The starting design was a helical minibinder of 63 residues, set against a bacterial phospholipase/carboxylesterase/thioesterase domain-containing protein.

Target sequence: MYISIMISKEYKSNYLNFITSVPDNYSEDKKYKIMILMHGFGASMYDLVNLAPSINHNDFIYVFPNAPLEIELGFNQTGYAWFPIESQNYQESSKLLNKTIDEALSMFNSNQIYIGGFSQGGMMAVHAGLISEKEYEGVIALSAKIIDSNDLMLKKNKPENTKLFISHGRFDSVISINDSFYMKKKLEDLGFKISFNEYEMGHEINPQVLNDLSEWIAKN

Starting binder sequence: SELVRRMVAAARLTYAGSLERFEAEVARQTGPATPEQIAQHREVRKVYFAGILGPSFTDEVFR

This is the structural model for those sequences.
């Protein structure tokens, strides 16, 4: 069973802590793409690490930032969040994230960068990713929505250079699929090409999502 | 399917890592984690996995 075919390392940072994962056969002579993957509300940098190889375990280096806001989960357990649910004020986390990404990218020689996430992390990927001075080859929004703001008009990423992958469950009771339809339309109005993928599932990442994401990446 | 088996195995590794970190922190603070503390950690993690993998995969992970 080939569950862990990548090597992961944790880093402490003045901005956000993060984990990197590189292929077992990592070589400085090979050009790798980089994928930033952000966890959802109440989770942590550890939670997507072992799912990433199912997307691509050969051609990618992964970076898993830890969100800055501590959330009490009960029973003396801590999770993390990118922004408060009520206010949705994501700008401070976006600044920390961008600095963390710069730090992680300095460790590797690559200019083909993807940014993505699940749920709240997917919202960060859309907003922090598209507004960033850093040009992303792809933005990946899994079970996400647009944060309630006009900030997307401030996008720096150009539609001709940045493609989007959106996935959503038809039965998602946490974030309605209608929010994902709205996100698709808003981003298409800004000129972006969207791969929009809906599934018979709830608020989740099922195997078909990972397969379709893997195929989408391979086509780029 | 093979992808389903890989996702369940990946989730089990993630849970095992979470438990190991929890046990280390409890041991540092107050001594070895009690069976009750381990059960409480497991229930918190079940809620998380239900919110990312759905209930069917969550049941399989914790079988």
């Amino acid at each position: 069973m080939y569950i862990s075919i990548m090597i992961s390392k944790e880093y402490k940072s003045n901005y956000l802590n993060f984990i990197t994962s590189v292929p077992d056969n990592y070589s400085e002579d090979k050009k790798y793409k980089i994928m930033i993957l952000m966890h959802g509300f109440g989770a942590s940098m550890y939670d997507l690490v072992n799912l990433a190889p199912s997307i691509n375990h050969n051609d990618f280096i992964y970076v898993f930032p830890n969100a800055p806001l501590e959330i009490e989960l009960g029973f003396n357990q801590t999770g993390y969040a990118w922004f408060p649910i009520e206010s949705q004020n994501y700008q401070e986390s976006s600044k920390l994230l961008n600095k963390t990404i710069d730090e992680a990218l300095s460790m590797f020689n690559s200019n083909q960068i993807y940014i993505g996430g699940f749920s709240q992390g997917g919202m960060m990927a859309v907003h922090a990713g598209l507004i960033s001075e850093k040009e992303y080859e792809g933005v990946i929004a899994l079970s996400a929505k647009i944060i309630d703001s006009n900030d997307l008009m401030l996008k720096k990423n150009k539609p001709e250079n940045t493609k989007l992958f959106i996935s959503h469950g038809r039965f998602d009771s946490v974030i309605s699929i209608n929010d994902s339809f709205y996100m698709k339309k808003k981003l298409e109005d800004l000129g972006f090409k969207i791969s929009f993928n809906e599934y018979e599932m709830g608020h989740e990442i099922n195997p078909q999502v990972l397969n379709d994401l893997s195929e989408w990446i391979a086509k780029n | 399917s093979e992808l389903v088996r890989r996702m369940v195995a990946a989730a089990r590794l993630t849970y095992a890592g979470s438990l190991e970190r929890f046990e280390a922190e409890v041991a540092r603070q107050t001594g070895p984690a009690t069976p009750e503390q381990i059960a409480q950690h497991r229930e918190v993690r079940k809620v998380y996995f239900a919110g990312i993998l759905g209930p069917s995969f969550t049941d399989e992970v914790f079988r």

The binder's first helix placed L3, V4 and M7 against target P207, hydrogen bonded through T14 to target N50, and reached target Y46 with R21. Its second helix ran from target F75 and Q77 past D47, which formed a salt bridge with binder R45, to a backbone hydrogen bond between binder I52 and target I205. From the third helix, F57 also met target P207. All structures and outcomes described here were computed rather than measured, and real binding may differ.

The first design carried L3G and A10T, and was predicted to bind the target far less readily than the start. L3 had rested on target P207, and A10 on target N50 and L51, but the variant could not be placed reliably. Glycine removes a side chain and threonine adds a branch, and both suit helices poorly, so either may have been responsible.

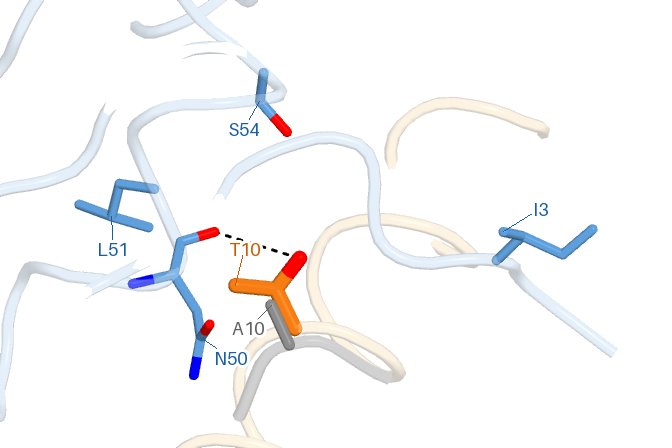
A10T beside target I3, N50, L51 and S54, with the old side chain gray, the new one orange and target residues blue. Each close-up shows one of several predicted models, with close polar atoms joined by dashes; the discussion ignores those that don't recur across predictions.

In the F57I mutant, predicted binding was greatly enhanced. Isoleucine lay against target P207 as phenylalanine had, while binder V44 lost touch with target F75. The smaller aliphatic group may have fitted better beside the proline, although the contacts alone did not explain the gain. This design became the current lead.

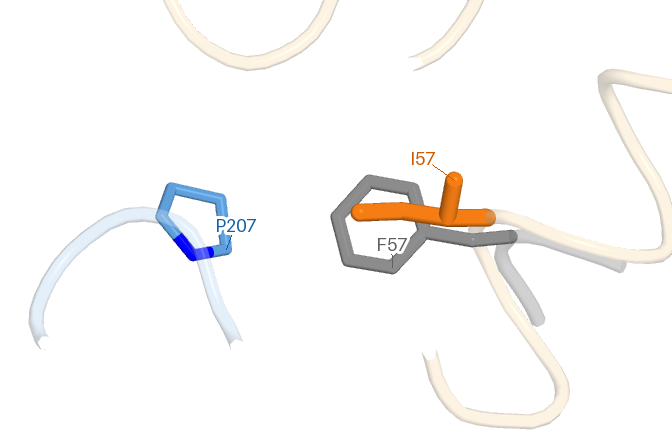
F57I beside target P207.

With R21I, the modelled binder held the target far less firmly than the current lead did. Both side chains touched target Y46, but the long, flexible arginine may have covered the aromatic ring in a way that isoleucine could not. R21 was retained.

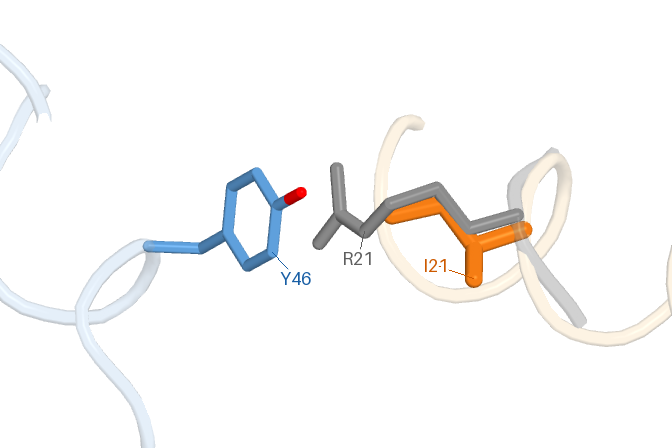
R21I beside target Y46.

Together, A10I and G54E sharply lowered the expected affinity and were not kept. A10 had sat against target N50 and G54 had grazed target E204, whereas the variant had no dependable placement. Crowding at position 10, repulsion between the glutamates and loss of a flexible loop glycine were all plausible causes.

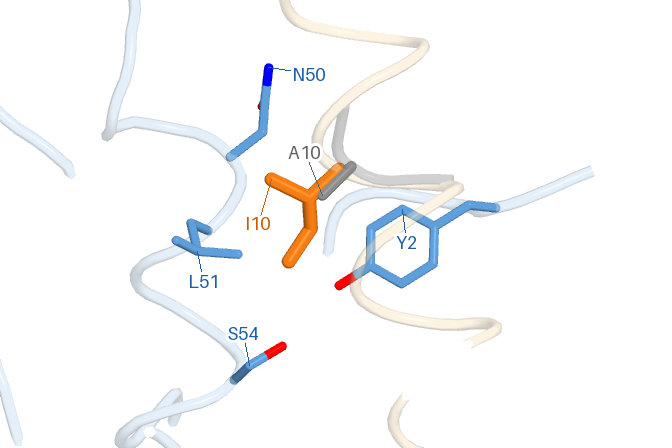
A10I laid onto the earlier design's pose, with target Y2, N50, L51 and S54.

Once L3R and L13F were in the sequence, predicted affinity was much lower. R3 kept the contact with target P207, reached L210 and hydrogen bonded to N211 and the S54 backbone. F13 met target Y2, where leucine had only brushed N50, and binder V44 lost target L73. The added contacts thus gave little clue to the decline, and the current lead stood.

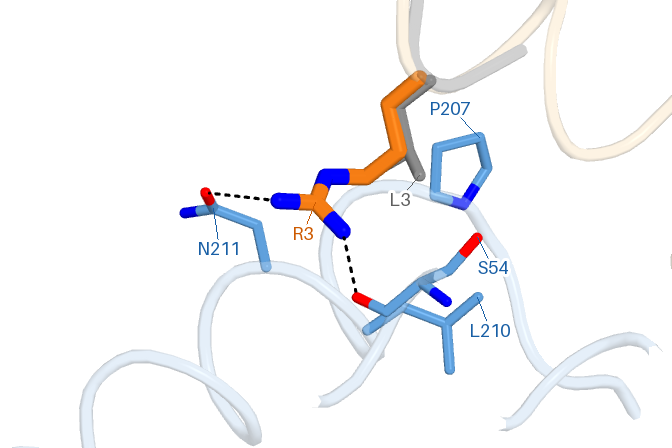
L3R among target S54, P207, L210 and N211.

Under T14H and V44Q, computed affinity moved steeply downward. T14 had hydrogen bonded to target N50 and V44 had lain against target L73 and Q77, but no trustworthy arrangement emerged for the variant. Histidine may have been too bulky to reproduce the threonine's bond, though its effect was not separable from the glutamine's. Both changes were dropped.

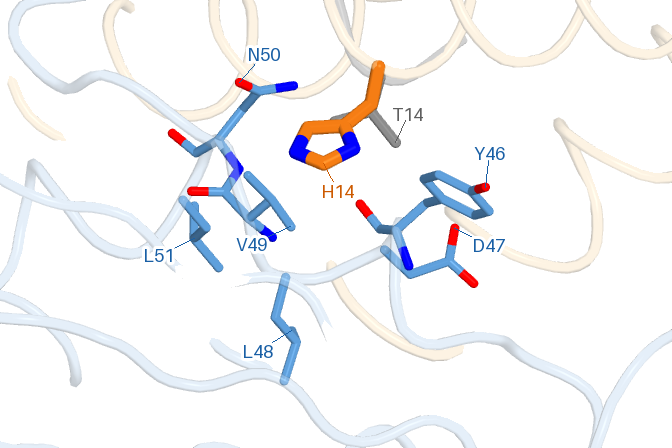
T14H laid onto the earlier design's pose, with target residues Y46 to L51.

Bearing G54H, the binder was predicted to bind far less readily, and its position on the target became uncertain. The loop glycine, at the edge of target E204, was kept. Since glutamate had also accompanied a large loss here, a need for little bulk or for glycine's backbone freedom seemed likelier than charge repulsion alone.

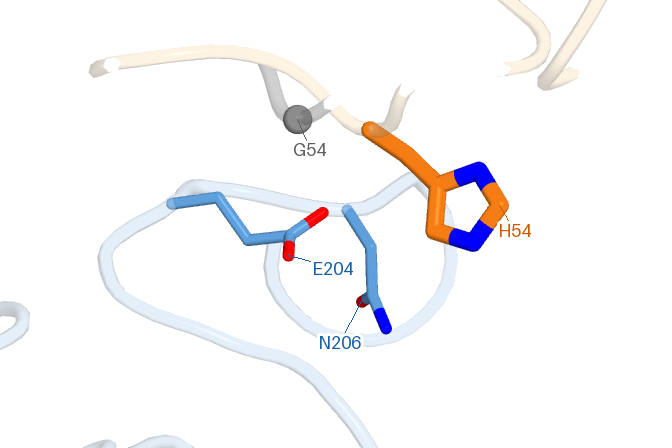
G54H near target E204 and N206.

The L13M mutant roughly preserved the predicted binding. Methionine settled against target N50, which leucine had scarcely reached, but the closer contact apparently added little. L13 remained in the current lead.

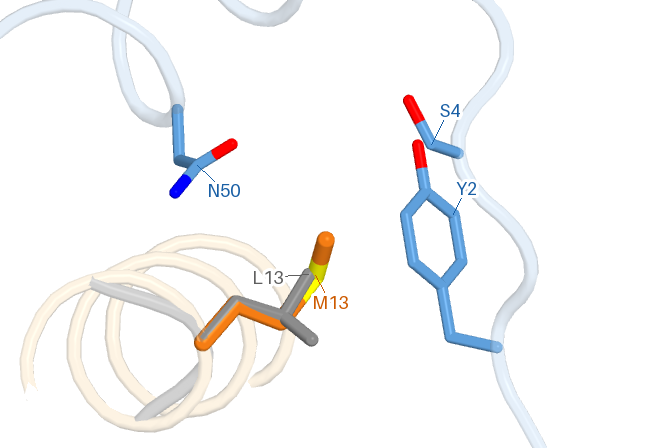
L13M with target Y2, S4 and N50.

With V44L, the binder was expected to hold the target about as firmly as before. Leucine kept valine's contacts with target L73 and Q77 and added F75, while binder H41 gained a hydrogen bond to target Q77. The site seemed to accept extra bulk without rewarding it, and the change was not adopted.

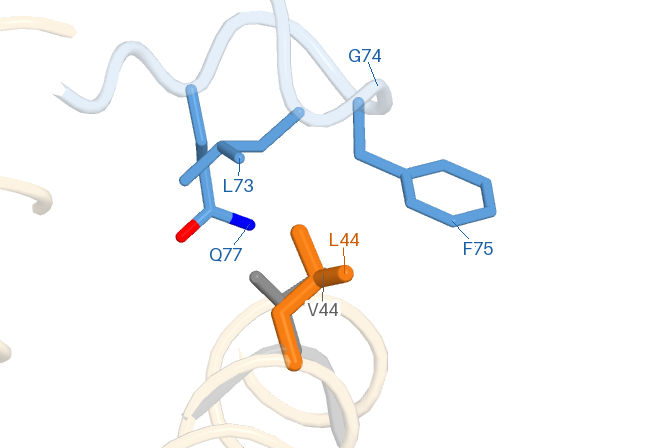
V44L beside target L73, G74, F75 and Q77.

The combined effect of M7Q and Q40F was a large fall in modelled affinity. M7 had nestled among target L51, N206, P207 and L210, and Q40 had leaned on target F75, but the variant found no convincing placement. A polar amide in methionine's largely nonpolar site was a likely cost, although Q40F could also have contributed. Neither was kept.

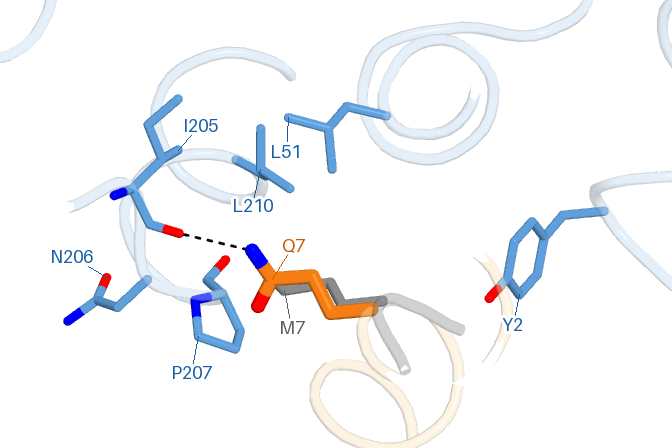
M7Q among target Y2, L51, I205, N206, P207 and L210.

Once V44S was introduced, predicted affinity was essentially unchanged. Serine traded valine's packing against target L73 and Q77 for a hydrogen bond to Q77, and binder H41 bonded to that glutamine too. Polar contacts may have offset the lost packing, or the position may simply have mattered little. The current lead kept valine.

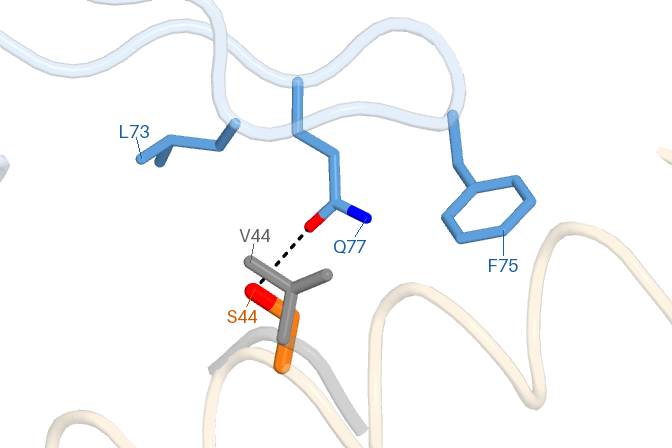
V44S beside target L73, F75 and Q77.

Under T14L and H41M, expected affinity dropped far below that of the current lead, and the complex could not be modelled with confidence. Leucine lacked the hydroxyl that T14 could offer target N50, and methionine replaced a polar ring that had rested on target Q77. Either loss could have mattered, and the pair was set aside.

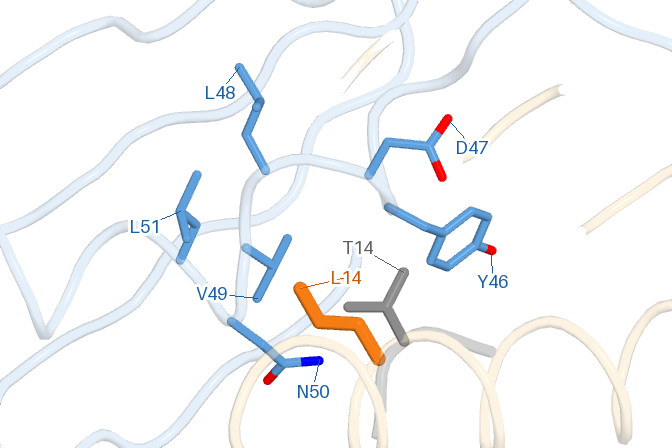
T14L laid onto the earlier design's pose, with target residues Y46 to L51.

The design carrying R6M and L53P was predicted to bind much less readily and was not taken forward. R6 had touched target Y2, and L53 target L51, but the variant's contacts could not be assigned. Proline, which lacks a backbone amide hydrogen, may have distorted the helix next to the bond between binder I52 and target I205, though R6M was not excluded as a cause.

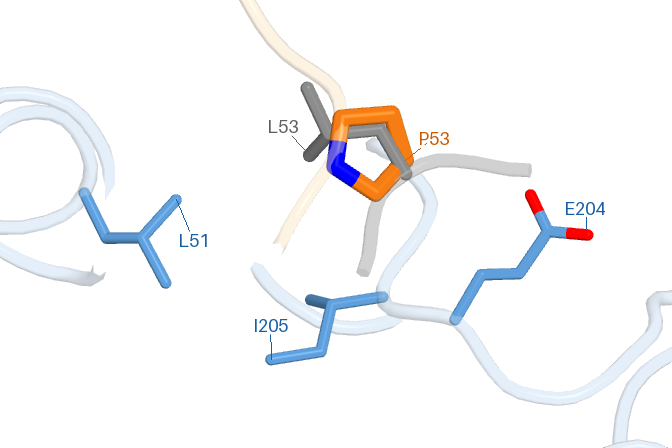
L53P near target L51, E204 and I205.

In the V4L mutant, computed binding was enhanced. Leucine stayed on target P207, while binder M7 gained target I205, binder I52 gained target D47, and binder I57 lost its contact with the proline. The longer side chain, which also favors a helix more than valine does, may have reseated the binder a little. This design, containing F57I and V4L, became the current lead.

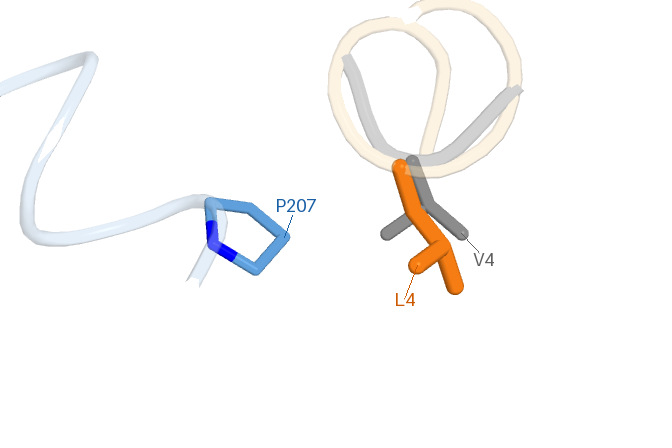
V4L beside target P207.

With A11L, the modelled binder held the target far less firmly. Alanine had made no consistent contact, whereas leucine reached target L51. At the same time binder L53 lost that residue and binder M7 lost target I205, suggesting that the added bulk displaced its neighbours. A11 was retained.

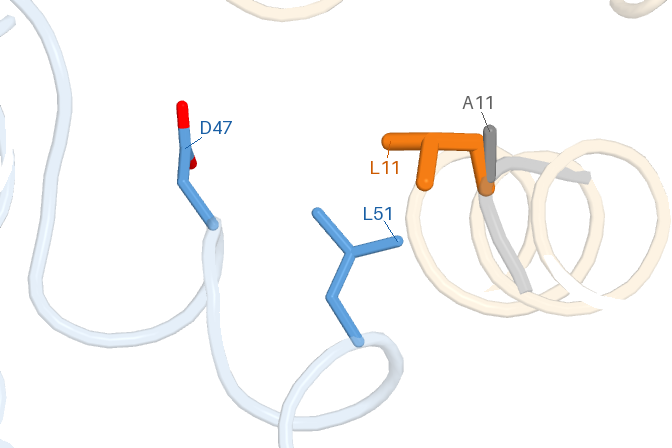
A11L near target D47 and L51.

The change R6V lowered predicted affinity and was not kept. Valine sat against target Y2, whereas arginine had only skimmed Y2 and S54. The contacts did not account for the loss, which may have reflected the missing charge or valine's weaker preference for helices.

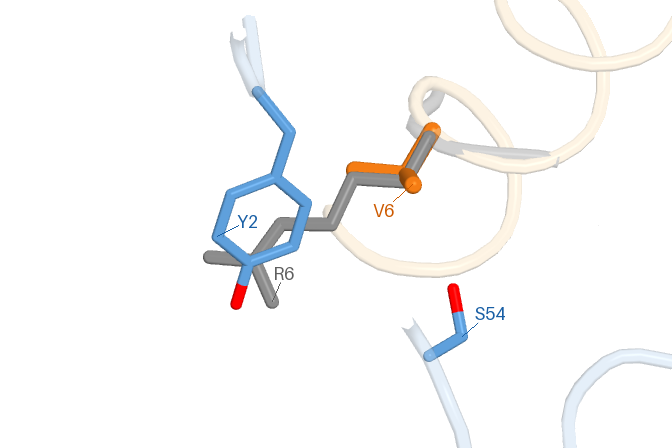
R6V with target Y2 and S54.

Once L4R and Y48V were in the sequence, predicted affinity was higher. Arginine remained against target P207, presumably through its aliphatic stem. Y48 had lain against target G42 and L73 in the current lead, whereas valine met A43, and binder I57 returned to target P207. A smaller residue at position 48 may have eased the fit, but neither change was tested alone. Both entered the current lead.

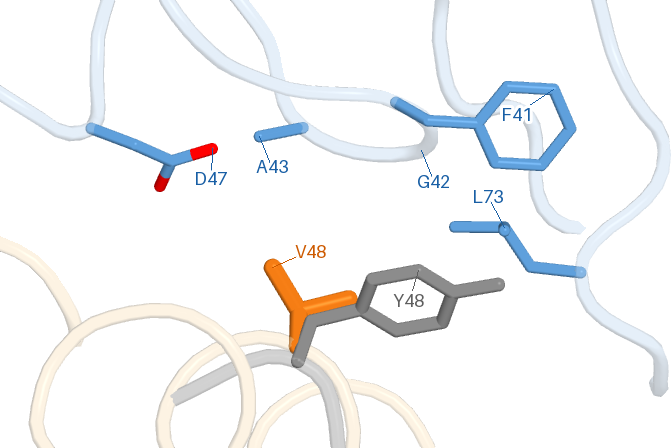
Y48V among target F41, G42, A43, D47 and L73.

Under G51N, computed affinity hardly moved. Asparagine, like glycine, made only glancing contact with target F118 and H203. Binder R45 regained its salt bridge to target D47 with no evident benefit, and the change was not adopted.

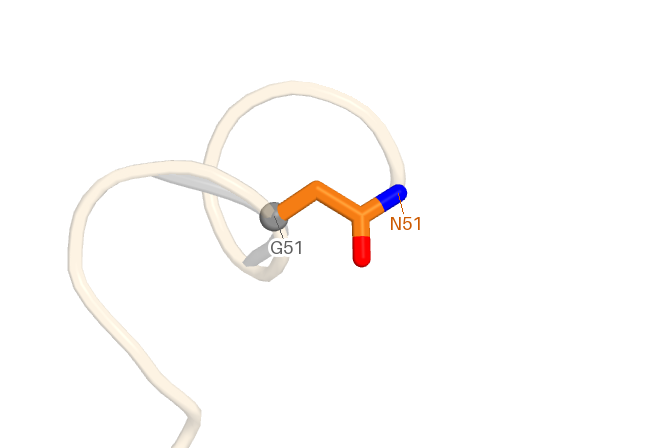
G51N, with no target residue close enough to be drawn.

The best design overall therefore differed from the start by V4R, Y48V and F57I. It was predicted to bind far better than the start, and its interface was modelled with confidence.

Final binder sequence: SELRRRMVAAARLTYAGSLERFEAEVARQTGPATPEQIAQHREVRKVVFAGILGPSITDEVFR

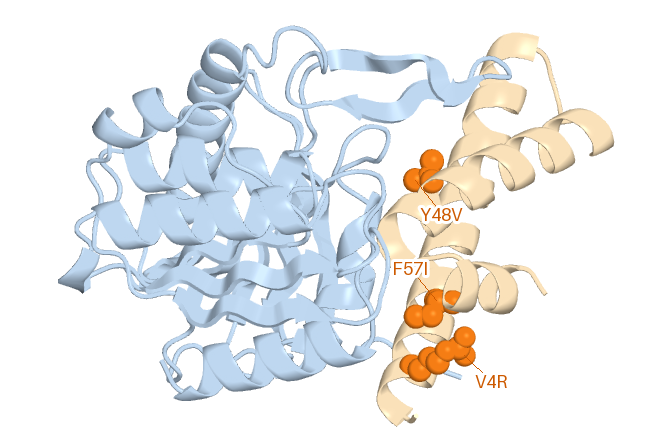
The final complex, with the target pale blue, the binder pale orange and side chains that differ from the start as orange spheres.

Taken together, the predictions favored a binder that surrounded target P207 with L3, M7, a long side chain at position 4 and I57. The clearest evidence came from single changes: isoleucine surpassed phenylalanine at 57, and leucine surpassed valine at 4. Further along the first helix, they favored alanine over leucine at 11, arginine over valine at 6, and arginine over isoleucine at 21, against target Y46. A small A10 and a hydrogen-bonding T14 beside target N50 also appeared preferable, as did nonpolar residues at 3 and 7, although these inferences rested on paired changes.

On the second helix, the favored design held Q40, H41 and V44 around target Q77, bonded the backbone of I52 to target I205, and set L53 on target L51. Valine at 48 was favored in company with arginine at 4. Position 44 accepted valine, leucine or serine, while 13 tolerated methionine and 51 asparagine. The predictions argued against replacing the loop glycine at 54, against added bulk that displaced existing packing and, less directly, against proline at 53. New contacts were not in themselves a sign of stronger predicted binding.